The starting design is a 125-residue nanobody directed at a bacterial DUF5069 domain-containing protein.

Target sequence: MGGKVAPLIATIDYGPLGVCQLPRTWHKILLRAKGMLHPDYPDMTKSGLDPMALAVLKLDVEAVLKHIRENLPSYLQFEGWVLEQTRGRIDRDAVEEWNTFLRKRIHNDAKRTEIHATVGRKDDGTLTSAVALNHIEDWHLAHAQLVKRH

Starting nanobody: EVQLVESGGGLVQPGGSLRLSCAASGVTFDDYKMGWFRQAPGKGREFVATHREDGDYSRTNYADSVKGRFTISRDNAGNSVYLQMNSLRAEDTAVYYCLFISLKITPKEINPEYWGQGTQVTVSS

The predicted pose of the binder on its target:
């Protein structure tokens, strides 16, 4: 089916290169290239986590978009392309700092409140982790698509 | 300096309409999120509507309780944000707050949230 897909690859998920966000960014770009990305998700923004992950790897955003859109690579093929573009020179300290930043990230009050409303969970102010909040939002939207009636 | 000033609140009967305005000064509508939240007496602040623009990405989101009745919009020339509220109900009674977030803040900082002072909406017969 050509239905819209909420990605279930989390911001803290990583592949063999060990770069958090990178699989999620690849998946969203691929989904949008196929007209399948859930409208609540951007595949790329100017200042969001997607371009930040690419910046950690010193990758050009437009080159990544072009590559995925034109070649529709599997994730492992995409990591191979990343290794070619970086000539295998990845700053592992920068990656570790990036992964730590993502794991510790919190959402501001507006985003926390919006997610709680979306998923129907009462917001008592105790759940602020961006990781956890993004999980329940992703899971809520994906579940709704799987059990949708009418 | 960023300032948000809401207006347009008031007393209205059930089924009526109101249009809220938010005059935003000191902001740039380039990679941003704007929105409306509300707070009823004795309750926490709740989400009503948001609109995000970030590069080529644009998304508007509404709380389920207001979908089809409320519309968020913006005046490009005037730097004003609006909330058109139709088919008002008693449960829409609240103080309504305007939100603005600039999305151009660096990744090491939480984007500051700017809130207005609020405007009272009362739906009563």
């Amino acid at each position: 089916m050509g239905g819209k897909v909420a990605p279930l690859i989390a911001t803290i998920d990583y592949g063999p290169l060990g770069v958090c966000q990178l699989p999620r960014t690849w998946h969203k770009i691929l989904l949008r290239a196929k007209g399948m990305l859930h409208p609540d998700y951007p595949d790329m923004t100017k200042s969001g986590l997607d371009p930040m992950a690419l910046a950690v790897l010193k990758l050009d955003v437009e080159a990544v978009l072009k590559h995925i859109r034109e070649n529709l690579p599997s994730y492992l093929q995409f990591e191979g392309w990343v290794l070619e573009q970086t000539r295998g020179r990845i700053d592992r300290d920068a990656v570790e700092e990036w992964n730590t930043f993502l794991r510790k990230r919190i959402h501001n009050d507006a985003k926390r409140t919006e997610i709680h409303a979306t998923v129907g969970r009462k917001d008592d102010g105790t759940l602020t982790s961006a990781v956890a909040l993004n999980h329940i939002e992703d899971w809520h939207l994906a579940h709704a698509q799987l059990v949708k009636r009418h | 300096e960023v300032q948000l000033v809401e207006s347009g609140g008031g007393l209205v009967q059930p089924g009526g309409s109101l249009r809220l305005s938010c005059a935003a000064s000191g902001v740039t509508f380039d990679d941003y999120k704007m929105g409306w939240f509300r707070q009823a007496p004795g309750k926490g602040r709740e989400f009503v509507a948001t609109h995000r623009e970030d590069g080529d990405y644009s998304r508007t989101n509404y709380a389920d309780s207001v979908k089809g009745r409320f519309t968020i919009s913006r005046d490009n020339a005037g730097n004003s944000v609006y909330l058109q509220m139709n088919s008002l109900r008693a449960e829409d009674t609240a103080v309504y707050y305007c939100l603005f977030i600039s999305l151009k803040i660096t990744p090491k900082e939480i984007n500051p949230e700017y809130w207005g002072q609020g405007t009272q909406v009362t739906v009563s017969s």

Residues are numbered sequentially along each chain, without an antibody numbering scheme. The nanobody's CDR1 and CDR2 lie against the target loop from Pro39 to Ser47, while CDR3 reaches toward target Met52 and Ile106. Framework residues and parts of the CDRs face the target helix from Asp109 to Thr118. All structures here are models, and every effect on binding is predicted from them rather than measured.

Each variant is compared with its parent, the best design up to that point.

## Variant 1: Thr50Ala

Following Thr50Ala, the nanobody is predicted to bind more weakly. In CDR2, Thr50 packs against Glu114 of the target helix and hydrogen bonds to it. Alanine does neither, and the binder's Asn61 also loses its hydrogen bond to Glu114. Leaving this carboxylate with fewer partners probably explains the cost, and the change is dropped.

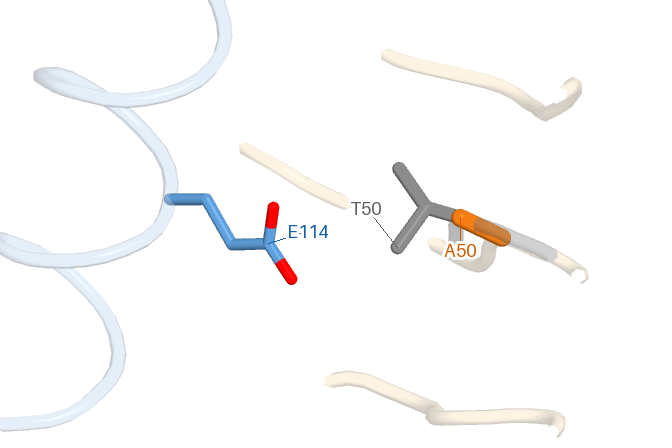
Thr50Ala beside target Glu114, with the old side chain in gray, the new one in orange and the target in blue. Each close-up shows one of several predicted models, with close polar atoms joined by dashes; the discussion ignores those that don't recur across predictions.

## Variant 2: Arg59Ala

For Arg59Ala, the predicted binding outlook is neutral. This CDR2 arginine forms a salt bridge with Asp40 in the target loop, whereas alanine makes no lasting contact. Surface salt bridges often contribute little because water competes for both charges, which may be the case here. The parent is retained.

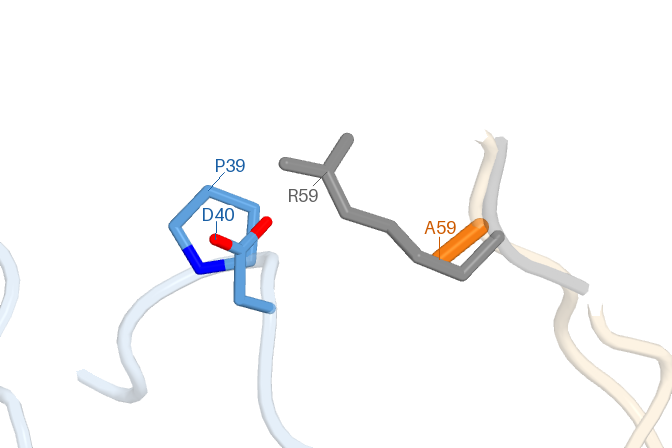
Arg59Ala with target Pro39 and Asp40.

## Variant 3: Thr50Tyr

Under Thr50Tyr, the modelled interface becomes much weaker. No reliable binding arrangement emerges, so there are no new contacts to interpret. Tyrosine keeps a hydroxyl, but its ring is plausibly too large for the space threonine occupies against target Glu114. Thr50 stays.

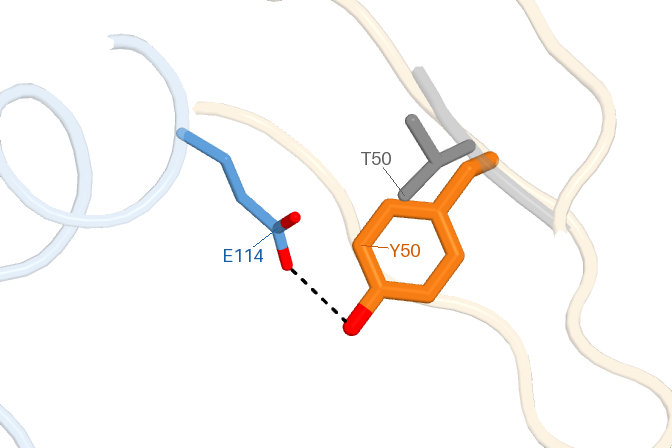
Thr50Tyr with target Glu114.

## Variant 4: Asp31Gly

With Asp31Gly, predicted binding improves relative to the parent. Asp31 in CDR1 rests against target Lys46, while glycine only grazes target Ser47. The new contacts lie elsewhere: binder Asp54 meets Ser47, Asn61 hydrogen bonds to target Thr118, and Ile105 reaches target Phe101, although Leu103 loses a backbone hydrogen bond to Ser47. Removing the side chain may let the nanobody settle more closely. This variant becomes the parent.

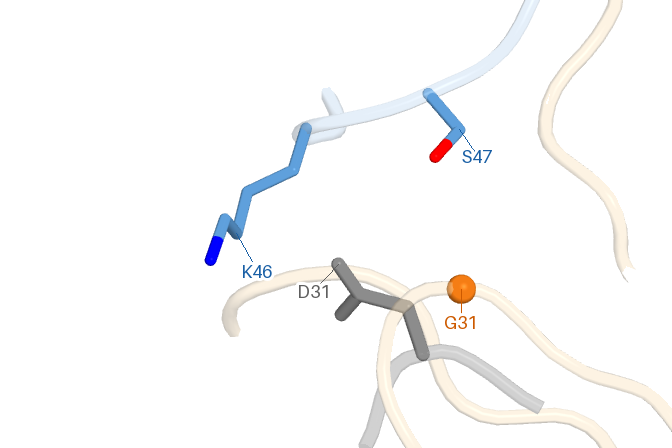
Asp31Gly with target Lys46 and Ser47.

## Variant 5: Asp30Trp

Carrying Asp30Trp, the nanobody is expected to bind less well than its parent. Asp30, also in CDR1, forms a salt bridge with target Lys46. Tryptophan lies against Lys46 and Ser47 but cannot pair with the charge, and the link from binder Asn61 to target Thr118 disappears. Added bulk seems a poor exchange on this polar loop, so Asp30 is kept.

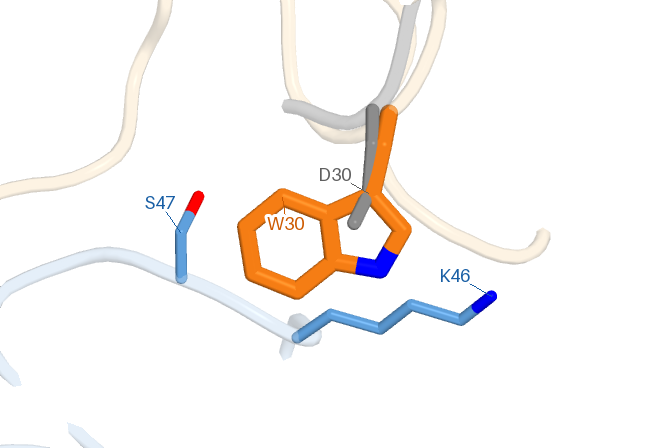
Asp30Trp with target Lys46 and Ser47.

## Variant 6: Ile101Glu

Following Ile101Glu, the nanobody is predicted to bind more strongly. This CDR3 isoleucine only brushes target Asn108 and Ala110, and glutamate makes similarly light contact with target Lys111. Direct contacts explain little, but a carboxylate may suit the nearby positive charge better than a hydrocarbon does. Binder Asp54 also gains a hydrogen bond to target Thr45. The change joins Asp31Gly in the parent.

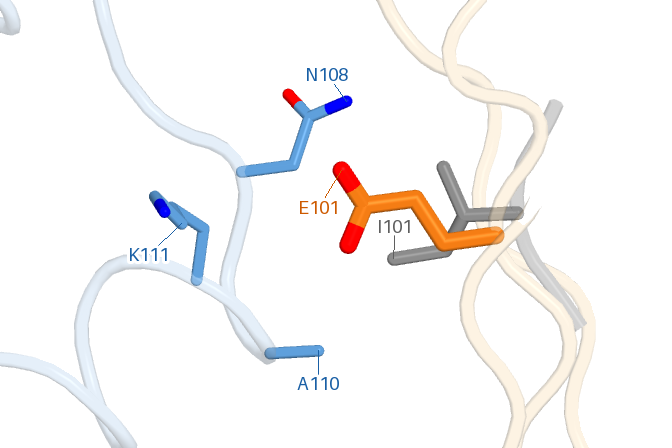
Ile101Glu with target Asn108, Ala110 and Lys111.

## Variant 7: Ile110Met

For Ile110Met, the predicted binding outlook is negative. In the parent, this CDR3 isoleucine sits against target Phe101 and makes a backbone hydrogen bond to target Asn108. Methionine merely skims target Ile106, and binder Ile105 loses touch with target Leu49 and Phe101. The stiffer, branched isoleucine may help hold CDR3 on this hydrophobic patch, and it is retained.

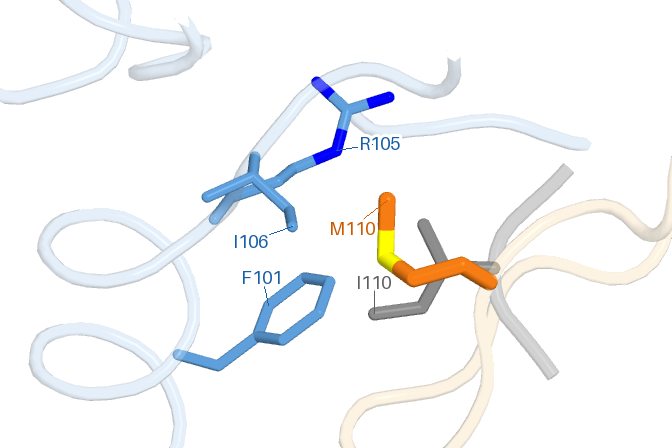
Ile110Met with target Phe101, Arg105 and Ile106.

## Variant 8: Thr50Ile

Under Thr50Ile, the interface is predicted to become far weaker. Isoleucine still contacts target Glu114 but cannot hydrogen bond to it, and a new salt bridge from binder Arg52 to Glu114 does not compensate. Taken with alanine and tyrosine, this suggests that position 50 needs both small size and a hydroxyl. The parent stands.

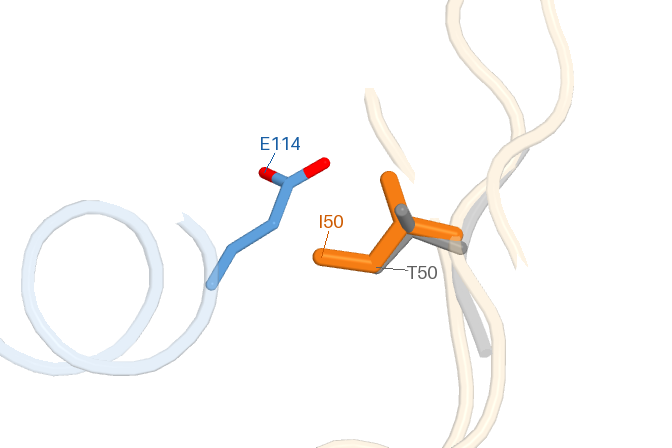
Thr50Ile with target Glu114.

## Variant 9: Lys33Leu

With Lys33Leu, predicted binding remains about the same. Lys33 in CDR1 forms a salt bridge with target Glu114 but also lies near the positive target Lys111. Leucine removes both the attraction and the repulsion, while binder Arg52 takes over the salt bridge. These effects may cancel, and the change is not adopted.

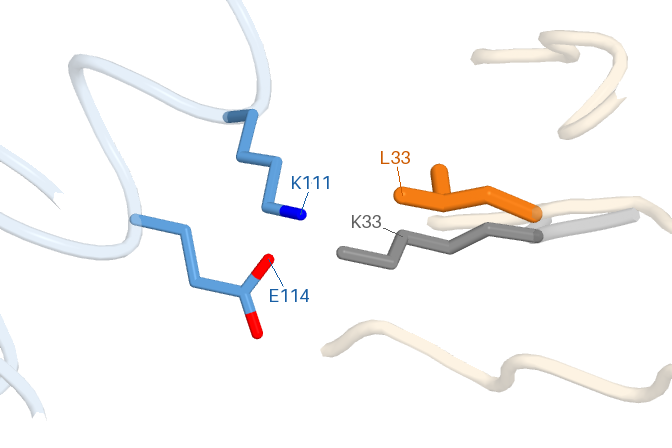
Lys33Leu with target Lys111 and Glu114.

## Variant 10: Lys108Tyr

Carrying Lys108Tyr, the nanobody is expected to bind better than its parent. The CDR3 lysine has no stable contact with the target. Tyrosine packs against Phe101 in a target helix and hydrogen bonds to the backbone of target Glu97, while neighboring binder Pro107 gains contact with target Met52 and Phe101. A ring with a polar tip appears well suited to the edge of this hydrophobic patch. The change is carried forward.

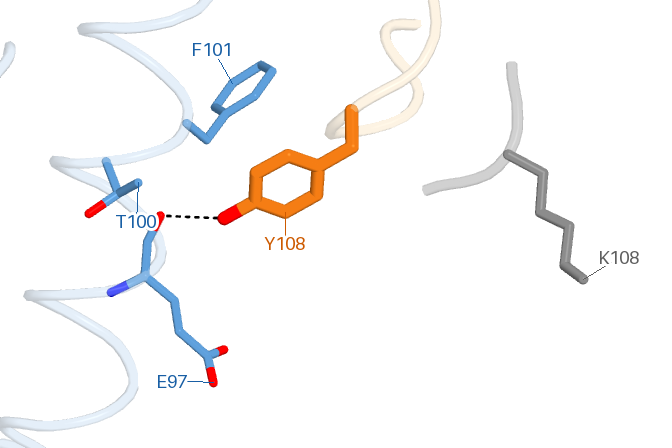
Lys108Tyr with target Glu97, Thr100 and Phe101, the old binder being superimposed on the new pose.

## Variant 11: Pro112Glu

Following Pro112Glu, the nanobody is predicted to bind more weakly. Pro112 in CDR3 has only marginal contact with target Asn108, and glutamate has none that persists. Further along the loop, binder Pro107 leaves target Met52 and Tyr108 loses its hydrogen bond to target Glu97. Proline restricts the backbone, so its role may be to shape CDR3. It stays.

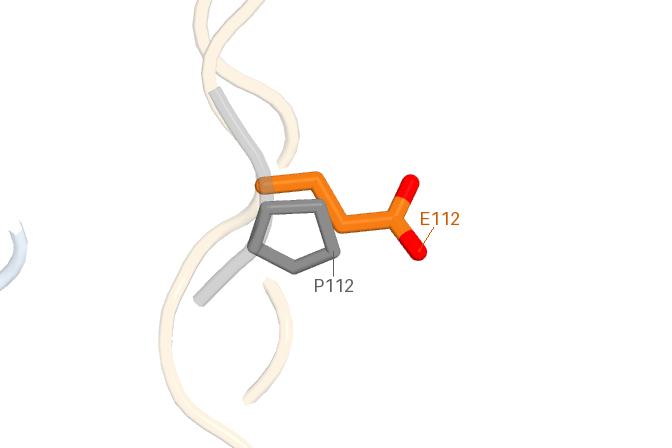
Pro112Glu, with no target residue near enough to be drawn.

## Variant 12: Leu99Ala

For Leu99Ala, the predicted binding outlook is neutral. Leu99, at the base of CDR3, touches target Ala110, which alanine no longer reaches. Binder Glu101 now contacts Ala110, perhaps filling in, although it gives up a hydrogen bond to target Asn108. The parent is unchanged.

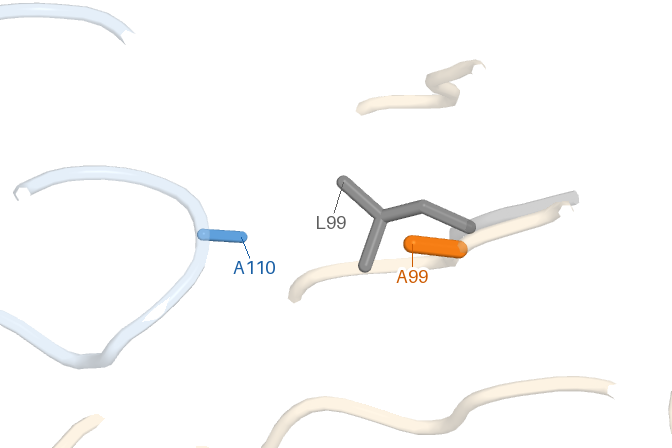
Leu99Ala with target Ala110.

## Variant 13: Glu113Phe

Under Glu113Phe, the modelled interface becomes much weaker. This CDR3 glutamate hydrogen bonds to the backbone of target Asp109 and Ala110, at the start of their helix. Helix starts expose backbone NH groups that favor a carboxylate, which probably outweighs repulsion from the Asp109 side chain. Phenylalanine cannot accept these bonds and only rests on target Asn108. Glu113 is kept.

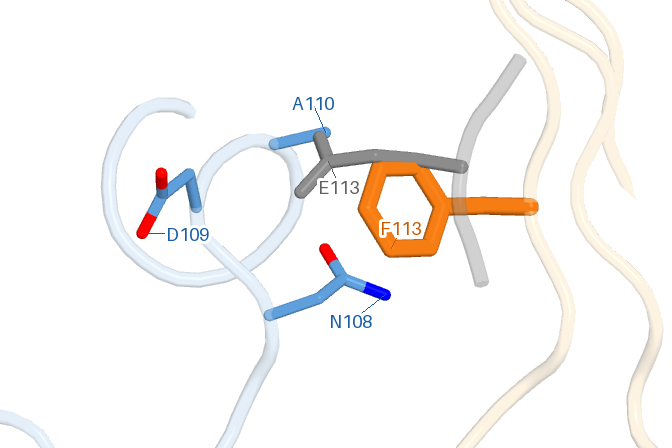
Glu113Phe with target Asn108, Asp109 and Ala110.

## Variant 14: Arg52Thr

With Arg52Thr, predicted binding is essentially unchanged. Arg52 in CDR2 lies near the like charge of target Lys111, and threonine makes no sustained contact. Any repulsion removed is apparently small, and the parent is retained.

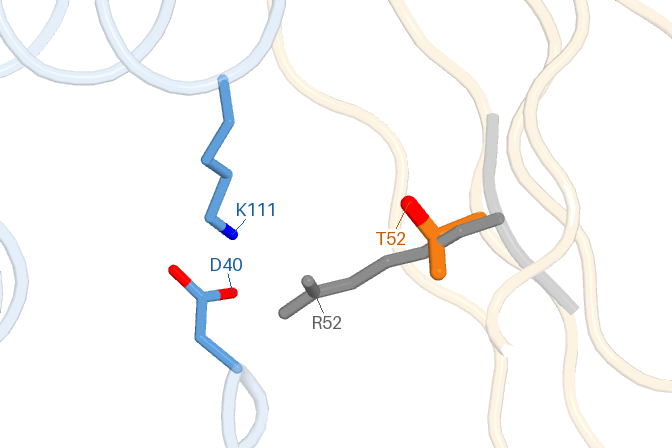
Arg52Thr with target Asp40 and Lys111.

## Variant 15: Ile105Val

Carrying Ile105Val, the nanobody is expected to bind less well than its parent. Ile105 in CDR3 nestles among target Gly48, Leu49, Met52 and Phe101. Valine, one carbon smaller, holds none of these contacts, and binder Pro107 also loses Met52 and Phe101. The patch seems to need isoleucine's full reach, so the change is dropped.

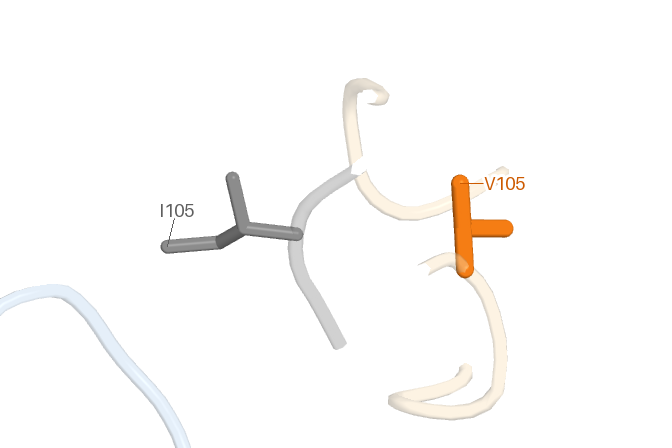
Ile105Val, with the old binder superimposed on the new pose and no target residue near enough to be drawn.

## The resulting design

The best design is Asp31Gly/Ile101Glu/Lys108Tyr. It is predicted to bind far better than the starting nanobody, and its interface is modelled with confidence.

Final nanobody: EVQLVESGGGLVQPGGSLRLSCAASGVTFDGYKMGWFRQAPGKGREFVATHREDGDYSRTNYADSVKGRFTISRDNAGNSVYLQMNSLRAEDTAVYYCLFESLKITPYEINPEYWGQGTQVTVSS

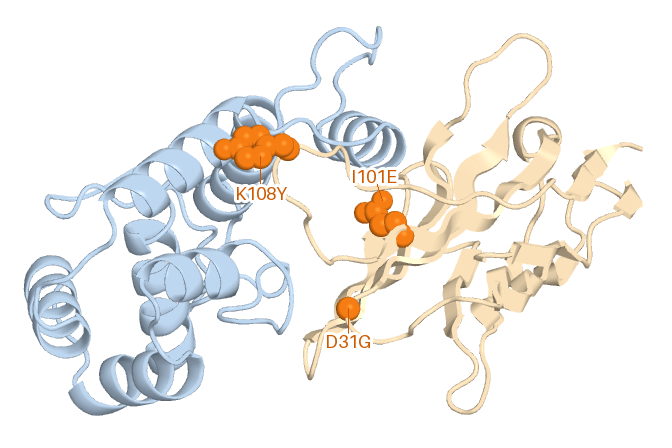
The whole final complex, with the target in pale blue, the binder in pale orange and side chains that differ from the start as orange spheres.

The predictions favor two polar anchors on the target helix: a small hydroxyl side chain at binder position 50 for target Glu114, and a carboxylate at binder position 113 for the backbone of target Asp109 and Ala110. They also favor covering the target's hydrophobic patch around Met52 and Phe101 with binder Ile105, Pro107 and Tyr108, apparently supported by Ile110 and Pro112.

Near the target's Lys46 loop, the models prefer glycine to aspartate at binder position 31 and aspartate to tryptophan at 30, although the Asp30 salt bridge is absent from the final model. At binder position 101 they prefer glutamate, which ends up hydrogen bonded to target Asn108. Binder positions 33, 52, 59 and 99 each tolerate the one replacement tried. The changes to avoid, on these predictions, are those that shorten or loosen the hydrophobic contacts of CDR3 and, above all, those that put a bulky or nonpolar side chain at either polar anchor.